The target is an OmpA-like domain-containing protein from Mycolicibacterium diernhoferi, and the sequence here may cover just one domain of it. The binding site spans a beta strand at its C-terminal end, along with neighbouring helices and loops. The binder is a 123-residue nanobody, and each chain is numbered sequentially, without an antibody numbering scheme. Every structure and binding effect described here is computed, not measured.

Target sequence: MIAELVKELKACPQARVSITGHTDDTVADAAGIELSARQAKAVADAFIRQGVSADRVTSSGAGATEPIAGNDTEAGRAQNRRVEITVS

Starting nanobody: QVQLQESGGGLVQAGGSLRLSCAASERTFDFRYRGWFRQAPGREREFLAQISLSGRTLYYAESVKDRTTISRDNAKNTVYLEMNNLNADDTGIYFCAADLDGSRKEPGEMDYWGQGTQVTVSS

Modelled complex:
């Protein structure tokens, strides 16, 4: 996923990328935010290693606060365990 | 009456790559999200990736993010899934799906689903 987005970001030097990590609700609030932040940072670091300027890349952890599916099934929890990438 | 049609499934060797396409039959509205799911035998349907209308917001399931790419071609009204380094656990039926208005109520709920395409990974 990263190499294709890096090509887009290099072709558009004013574009920025934001990475948000997400967990399901089985991880405690503070631990979930910390875990998702580390997951997002790992992706952000990969963009930077491939040559995207650090000031164009942001990362954060949302923990379980932004579900896109229900947390009462494993299928929904798996959907919530995700990385979100926004190119602006 | 939108229909989603997957193509590109079939037999793939382990370690190989998969490229699936999903064309929508009609363009009276743009979908808010288009996505890919799969279902292995005896397992629940699993989210893989989804992409927004503009192509600027992408979600990847944590479990596959490092070998998976979703993309779209708006001129062809088509979304694509690429997945590299396939193994036997990737065998299953792959579905494309679409969400029109962002109203998400249930896990993996989308407004429209394709019929699915079989992908089989051989050793």
């Amino acid at each position: 996923m990263i190499a294709e987005l890096v090509k887009e970001l290099k072709a558009c030097p004013q574009a920025r990328v934001s990475i948000t990590g997400h967990t399901d609700d089985t991880v405690a609030d503070a631990a979930g935010i910390e875990l998702s932040a580390r997951q997002a940072k790992a992706v952000a670091d990969a963009f930077i290693r491939q040559g995207v300027s650090a000031d164009r890349v942001t990362s954060s952890g949302a923990g379980a606060t932004e579900p896109i599916a229900g947390n009462d099934t494993e299928a929904g929890r798996a959907q919530n365990r995700r990385v979100e990438i926004t190119v602006s | 009456q939108v229909q989603l049609q997957e193509s590109g499934g079939g037999l793939v060797q382990a370690g190989g790559s998969l490229r699936l396409s999903c064309a929508a039959s009609e363009r009276t509205f743009d979908f808010r999200y288009r996505g890919w799911f799969r279902q292995a035998p005896g397992r629940e349907r699993e989210f893989l990736a989804q992409i927004s209308l503009s192509g600027r917001t992408l979600y990847y399931a944590e479990s596959v993010k490092d070998r998976t790419t979703i993309s779209r071609d708006n001129a062809k009204n088509t979304v694509y899934l690429e997945m590299n380094n396939l193994n036997a656990d990737d065998t299953g039926i792959y579905f494309c799906a679409a969400d029109l208005d962002g109203s998400r109520k249930e896990p993996g709920e989308m407004d429209y689903w394709g019929q699915g395409t079989q992908v089989t990974v051989s050793s």

In the starting model, the nanobody lies along the target's strand. Binder residues R56, L58 and Y60, in and just after CDR2, form backbone hydrogen bonds with target V87, I85 and V83, and binder E62 continues the pattern with target R81. The framework also rests against target M1, Q39, V43, A75 and Q79, while CDR3 reaches G70 and Q79. Each candidate makes one substitution in the nanobody and is compared with the best design so far.

## Candidate 1: G108Q

G108Q presumably makes the nanobody a far poorer binder than the starting design. The original CDR3 glycine hydrogen-bonds to target Q79 through its backbone, but with glutamine the complex has no reliable modelled arrangement. A polar amide may be badly suited to this spot, though there are no new contacts to confirm it.

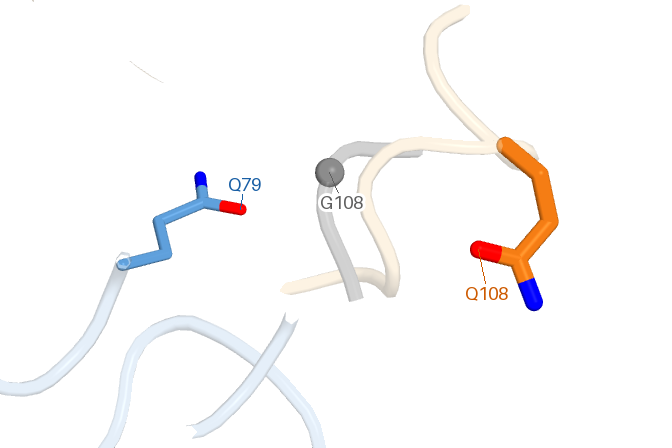
G108Q laid onto the earlier pose near target Q79, with the old side chain in gray, the new one in orange and target residues in blue. Throughout, dashed lines are the polar contacts of just the one model drawn; some don't hold up in repeat predictions, and the text doesn't count them.

## Candidate 2: T57Y

The T57Y variant shows sharply reduced predicted binding. This CDR2 threonine only brushes target E84, I85 and T86, and the tyrosine version finds no convincing placement on the target. Position 57 lies between residues that pair with the target's backbone, so a large ring may keep the strands from closing up.

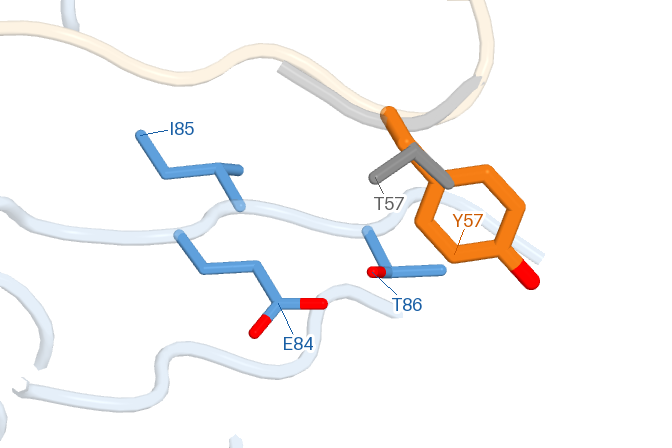
T57Y laid onto the earlier pose beside target E84, I85 and T86.

## Candidate 3: L58P

With L58P, binding is expected to fall steeply. The CDR2 leucine makes a backbone hydrogen bond with target I85, and the proline variant yields no dependable complex. Proline has no amide hydrogen to donate and fits poorly within a beta strand, which probably disrupts the pairing.

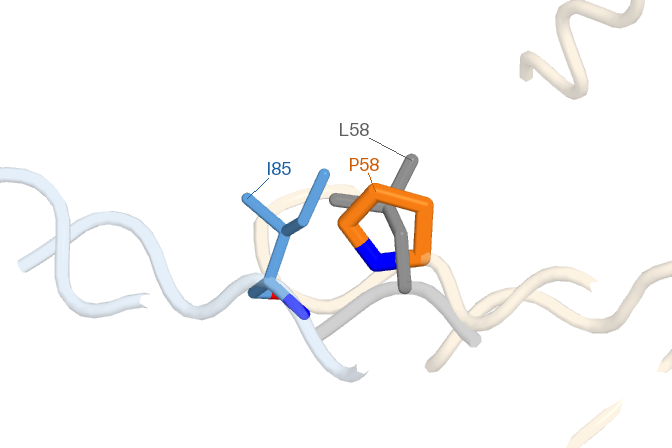
L58P laid onto the earlier pose at target I85.

## Candidate 4: L58K

L58K is predicted to leave the nanobody far inferior to the starting design. Unlike proline, lysine could in principle keep the backbone bond to target I85, yet no trustworthy binding mode emerges. That points to the side chain, whose charge may be unwelcome beside the target's nonpolar I85.

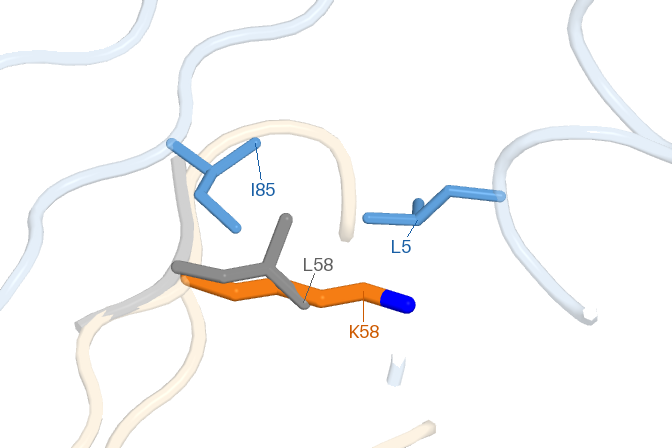
L58K laid onto the earlier pose near target L5 and I85.

## Candidate 5: G108I

The G108I variant shows improved binding in the model. Glycine's bond to target Q79 gives way to a backbone-to-backbone hydrogen bond with target I68, and the new isoleucine packs against that same residue. CDR3 now has a hold on the target's loop.

Since glutamine fares so badly here, simply adding a side chain is not enough. The likely lesson is that a nonpolar one suits the neighbourhood of I68. G108I is carried forward.

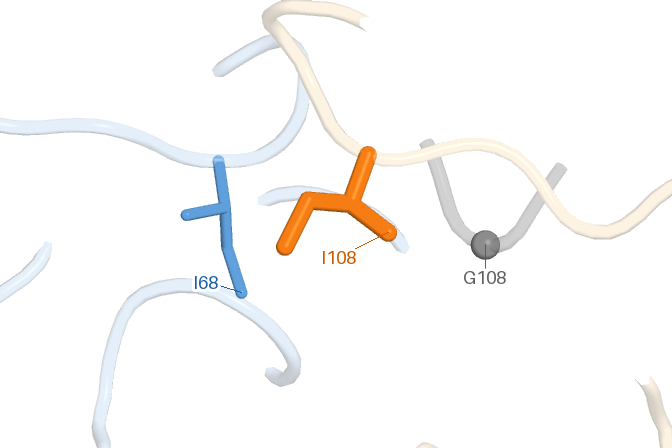
G108I beside target I68, with the old binder laid onto the new pose.

## Candidate 6: R56M

With R56M, binding is expected to stay level with the best design so far. In that design, the CDR2 arginine forms a salt bridge with target E8, packs against V87 and bonds to the V87 backbone. Methionine keeps only the backbone bond, while binder L58 picks up packing against target I85.

The salt bridge looks dispensable, perhaps because exposed charges are already well satisfied by water, or because the new packing compensates. R56 stays.

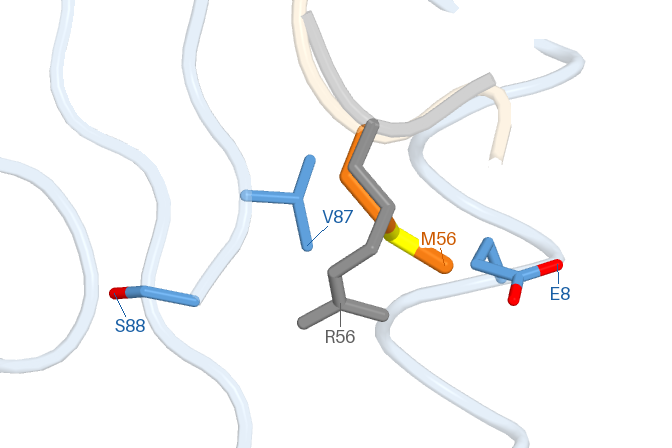
R56M with target E8, V87 and S88.

## Candidate 7: L58K

On the G108I background, L58K presumably makes a far weaker binder than the best design so far. Here the leucine packs against target L5 as well as pairing with I85, and lysine again leaves the complex without a credible pose. The L5 contact supports the earlier reading: this side chain faces a greasy patch, where burying a charge would be costly.

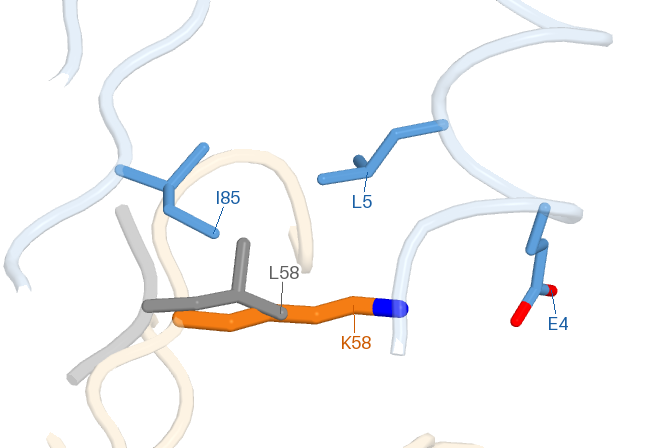
L58K laid onto the earlier pose among target E4, L5 and I85.

## Candidate 8: T57S

The T57S variant shows reduced predicted binding. Serine, like threonine, only grazes target I85 and T86. Elsewhere, binder Y59 gains a hydrogen bond to target E84, and binder K65 loses its packing against target V43.

Threonine's branched side chain favors a strand conformation, so removing its methyl group might loosen this segment. The contacts at position 57 do not themselves explain the drop. T57 is kept.

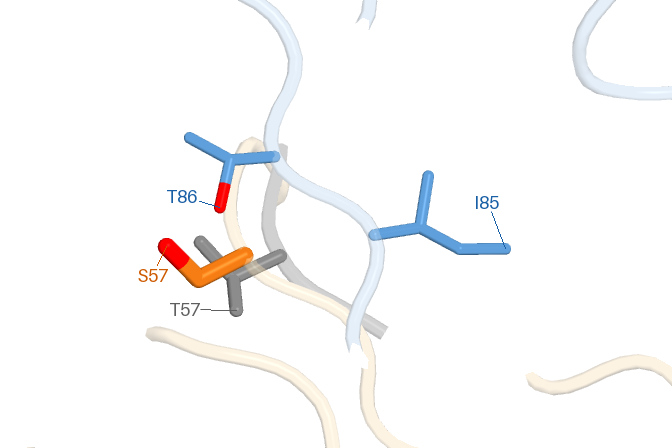
T57S next to target I85 and T86.

## Candidate 9: T57Y

When T57Y is added to the G108I design, binding is expected to decrease drastically. The threonine's light touch on target I85 and T86 is again replaced by a complex that cannot be placed with confidence. A residue that makes little contact can evidently still have little room to grow.

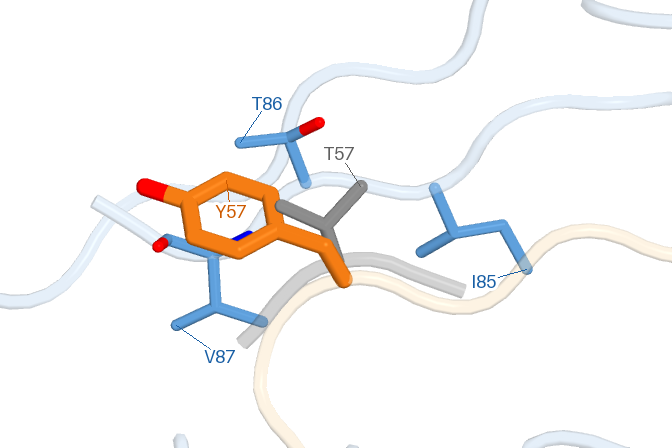
T57Y laid onto the earlier pose along target I85, T86 and V87.

## Candidate 10: Y59V

Y59V is predicted to make the nanobody superior to the best design so far. The CDR2 tyrosine packs against target I68, R82 and E84, whereas valine keeps R82 and E84 and lets go of I68.

The lost contact does not account for a gain, so any reason is tentative. Valine is a good strand former and may steady the backbone pairing on either side. Removing the ring could also ease crowding around target I68, where binder I108 now sits. Y59V is carried forward alongside G108I.

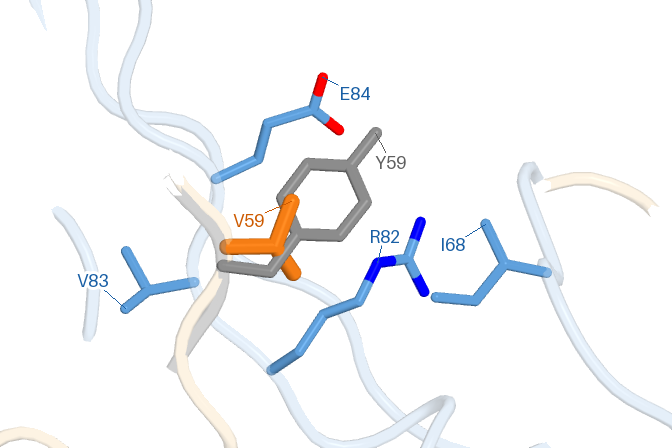
Y59V with target I68, R82, V83 and E84.

## Candidate 11: R104G

The R104G variant shows essentially unchanged binding in the model. This CDR3 arginine hydrogen-bonds to the backbone of target P67 and packs against I68, while glycine makes no lasting contact. Losing the entire side chain at no clear cost suggests that those interactions contribute little overall. The arginine remains.

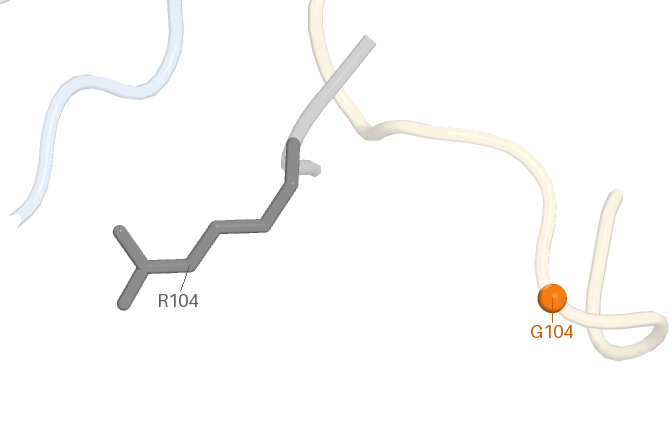
R104G, with the old binder laid onto the new pose and no target residue close enough to draw.

## Candidate 12: R104Y

With R104Y, binding is expected to hold steady. Tyrosine trades arginine's bond to the target P67 backbone for one to the A69 backbone, and extends the packing from I68 to P67 and A69. Binder T57 also gains a hydrogen bond to target T86.

The interface looks richer, yet arginine, glycine and tyrosine all perform alike. Position 104 appears to be peripheral, and the substitution is not adopted.

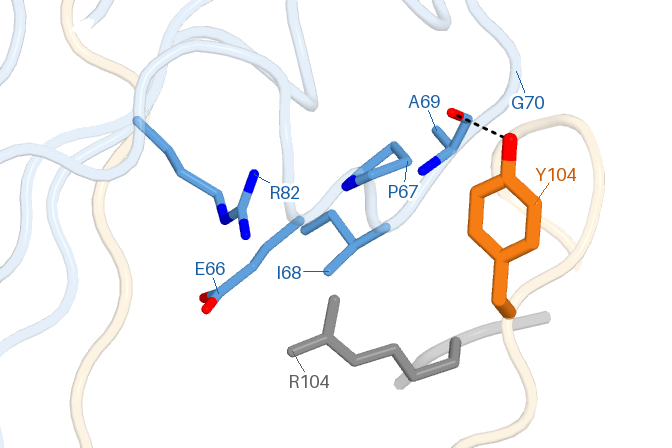
R104Y beside the target loop from E66 to G70, with R82 nearby.

## Candidate 13: P107F

P107F presumably makes a better binder than the best design so far. The CDR3 proline, which rests on target G70 in the starting model, has no consistent contact by this stage. Phenylalanine lies across target P67, I68, A69 and G70.

That stretch is nonpolar, and its small alanine and glycine leave the backbone accessible to a flat ring. Covering it right beside binder I108 plausibly firms up the grip of CDR3. P107F joins G108I and Y59V.

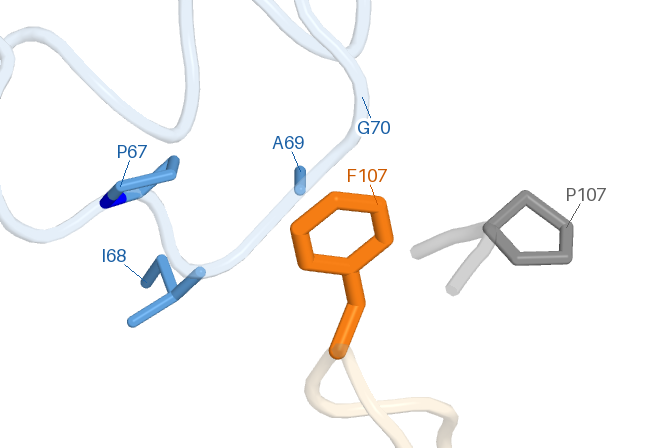
P107F against target P67, I68, A69 and G70, with the old binder laid onto the new pose.

## Candidate 14: I108L

The I108L variant shows about the same predicted binding as the best design so far. Leucine preserves the backbone bond with target I68 but loses isoleucine's packing against it. Elsewhere, binder R56 regains its salt bridge to target E8 and its packing on V87, and binder T57 packs against target E84.

The exact shape of the nonpolar side chain seems to matter little while the backbone bond survives. I108 stays.

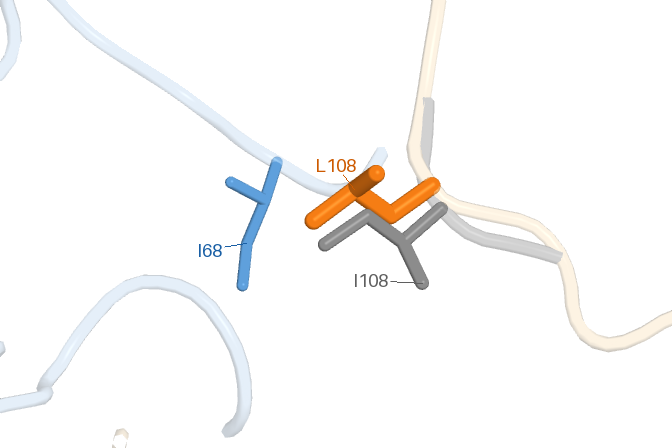
I108L beside target I68.

## Candidate 15: L58F

With L58F, no real change in binding is expected. Phenylalanine does what leucine does, packing against target L5 and pairing with the I85 backbone. Binder T57 adds a hydrogen bond to target T86, and binder T68 adds a backbone bond with target M1.

Taken with the proline and lysine results, this suggests that position 58 needs a hydrophobic residue with a free backbone amide, and that extra bulk earns nothing. Leucine is retained.

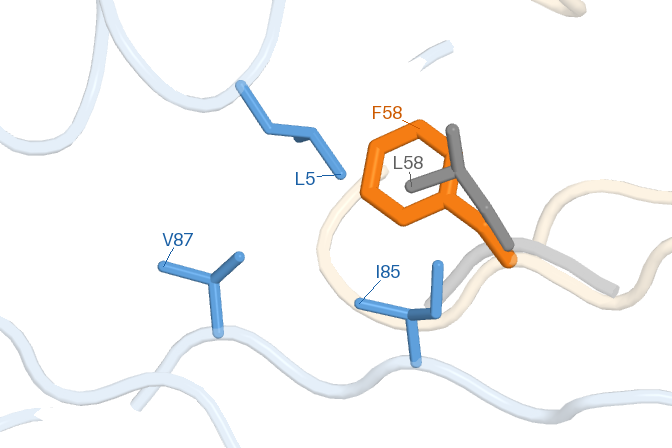
L58F among target L5, I85 and V87.

## Candidate 16: R56K

R56K is predicted to leave the nanobody on par with the best design so far. In this background, arginine and lysine each engage the target only through the backbone bond to V87. As with methionine, the main chain seems to do the work, and R56 is left in place.

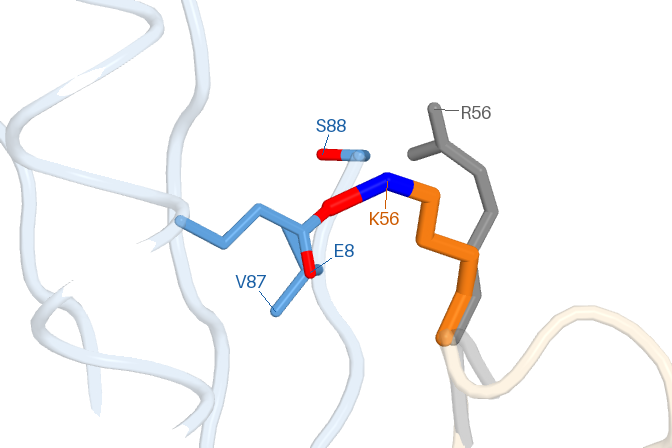
R56K near target E8, V87 and S88.

## Candidate 17: T57S

In the design carrying Y59V and P107F, the T57S variant shows unchanged modelled binding. Threonine skims target I85 and T86, and serine skims only I85.

The same substitution was predicted to hurt earlier, so its cost depends on the background. The intervening substitutions may have made the interface more forgiving, although the contacts do not show how. With nothing gained, T57 stays.

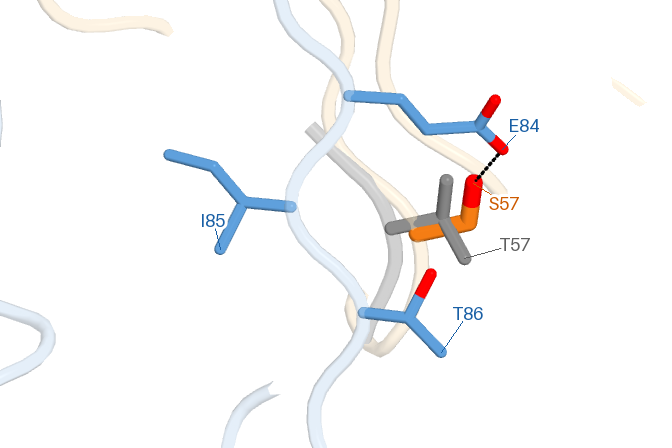
T57S alongside target E84, I85 and T86.

## Candidate 18: I108M

With I108M, binding is expected to stay where it is. Like leucine, methionine keeps the backbone bond to target I68 without isoleucine's packing, and binder T57 gains contact with target E84. The result fits a general preference for nonpolar residues at position 108, and isoleucine is kept.

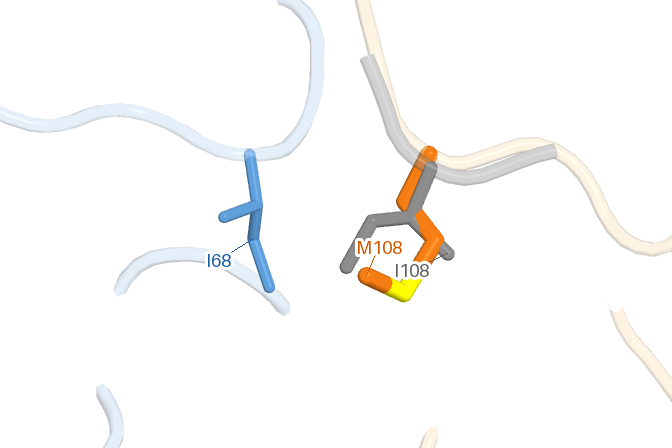
I108M beside target I68.

## The resulting design

The best design overall is candidate 13, which combines Y59V/P107F/G108I. It is predicted to bind far better than the starting nanobody, and its interface is modelled with confidence.

Final nanobody: QVQLQESGGGLVQAGGSLRLSCAASERTFDFRYRGWFRQAPGREREFLAQISLSGRTLVYAESVKDRTTISRDNAKNTVYLEMNNLNADDTGIYFCAADLDGSRKEFIEMDYWGQGTQVTVSS

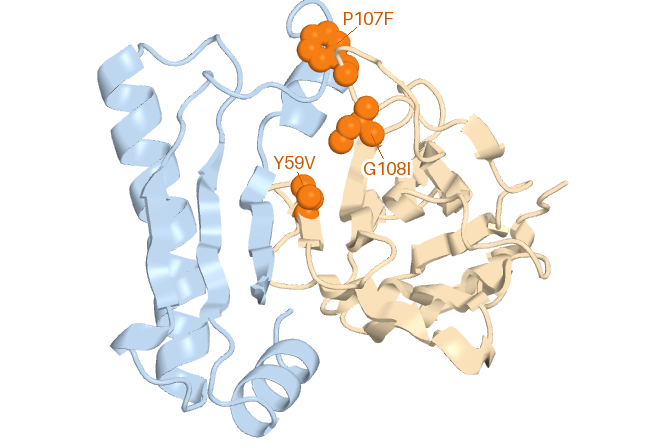
The whole final complex, with the target in pale blue, the binder in pale orange and the side chains that differ from the start as orange spheres.

## What this target wants

The predictions favor a binder that pairs with the target's strand, using the backbones of binder positions 56, 58, 60 and 62 against target V87, I85, V83 and R81. Position 56 accepts arginine, lysine or methionine. Position 57 does best staying small, with threonine more dependable than serine. Position 58 calls for a hydrophobe such as leucine or phenylalanine facing target L5, and at 59 compact valine beats tyrosine against target R82 and E84.

They also favor nonpolar coverage of the target's P67 to G70 loop: phenylalanine at binder position 107, and isoleucine, leucine or methionine at 108, bonded to the I68 backbone. Position 104 makes little difference.

The framework completes the modelled interface, with binder Y60, K65 and T69 around target M1, binder E62 against target Q39, and binder E44 and F47 on target A75 and Q79. These positions were never varied, so their side-chain preferences remain open. The choices to avoid, all predicted to be very damaging, are tyrosine at 57, proline or lysine at 58, and glutamine at 108.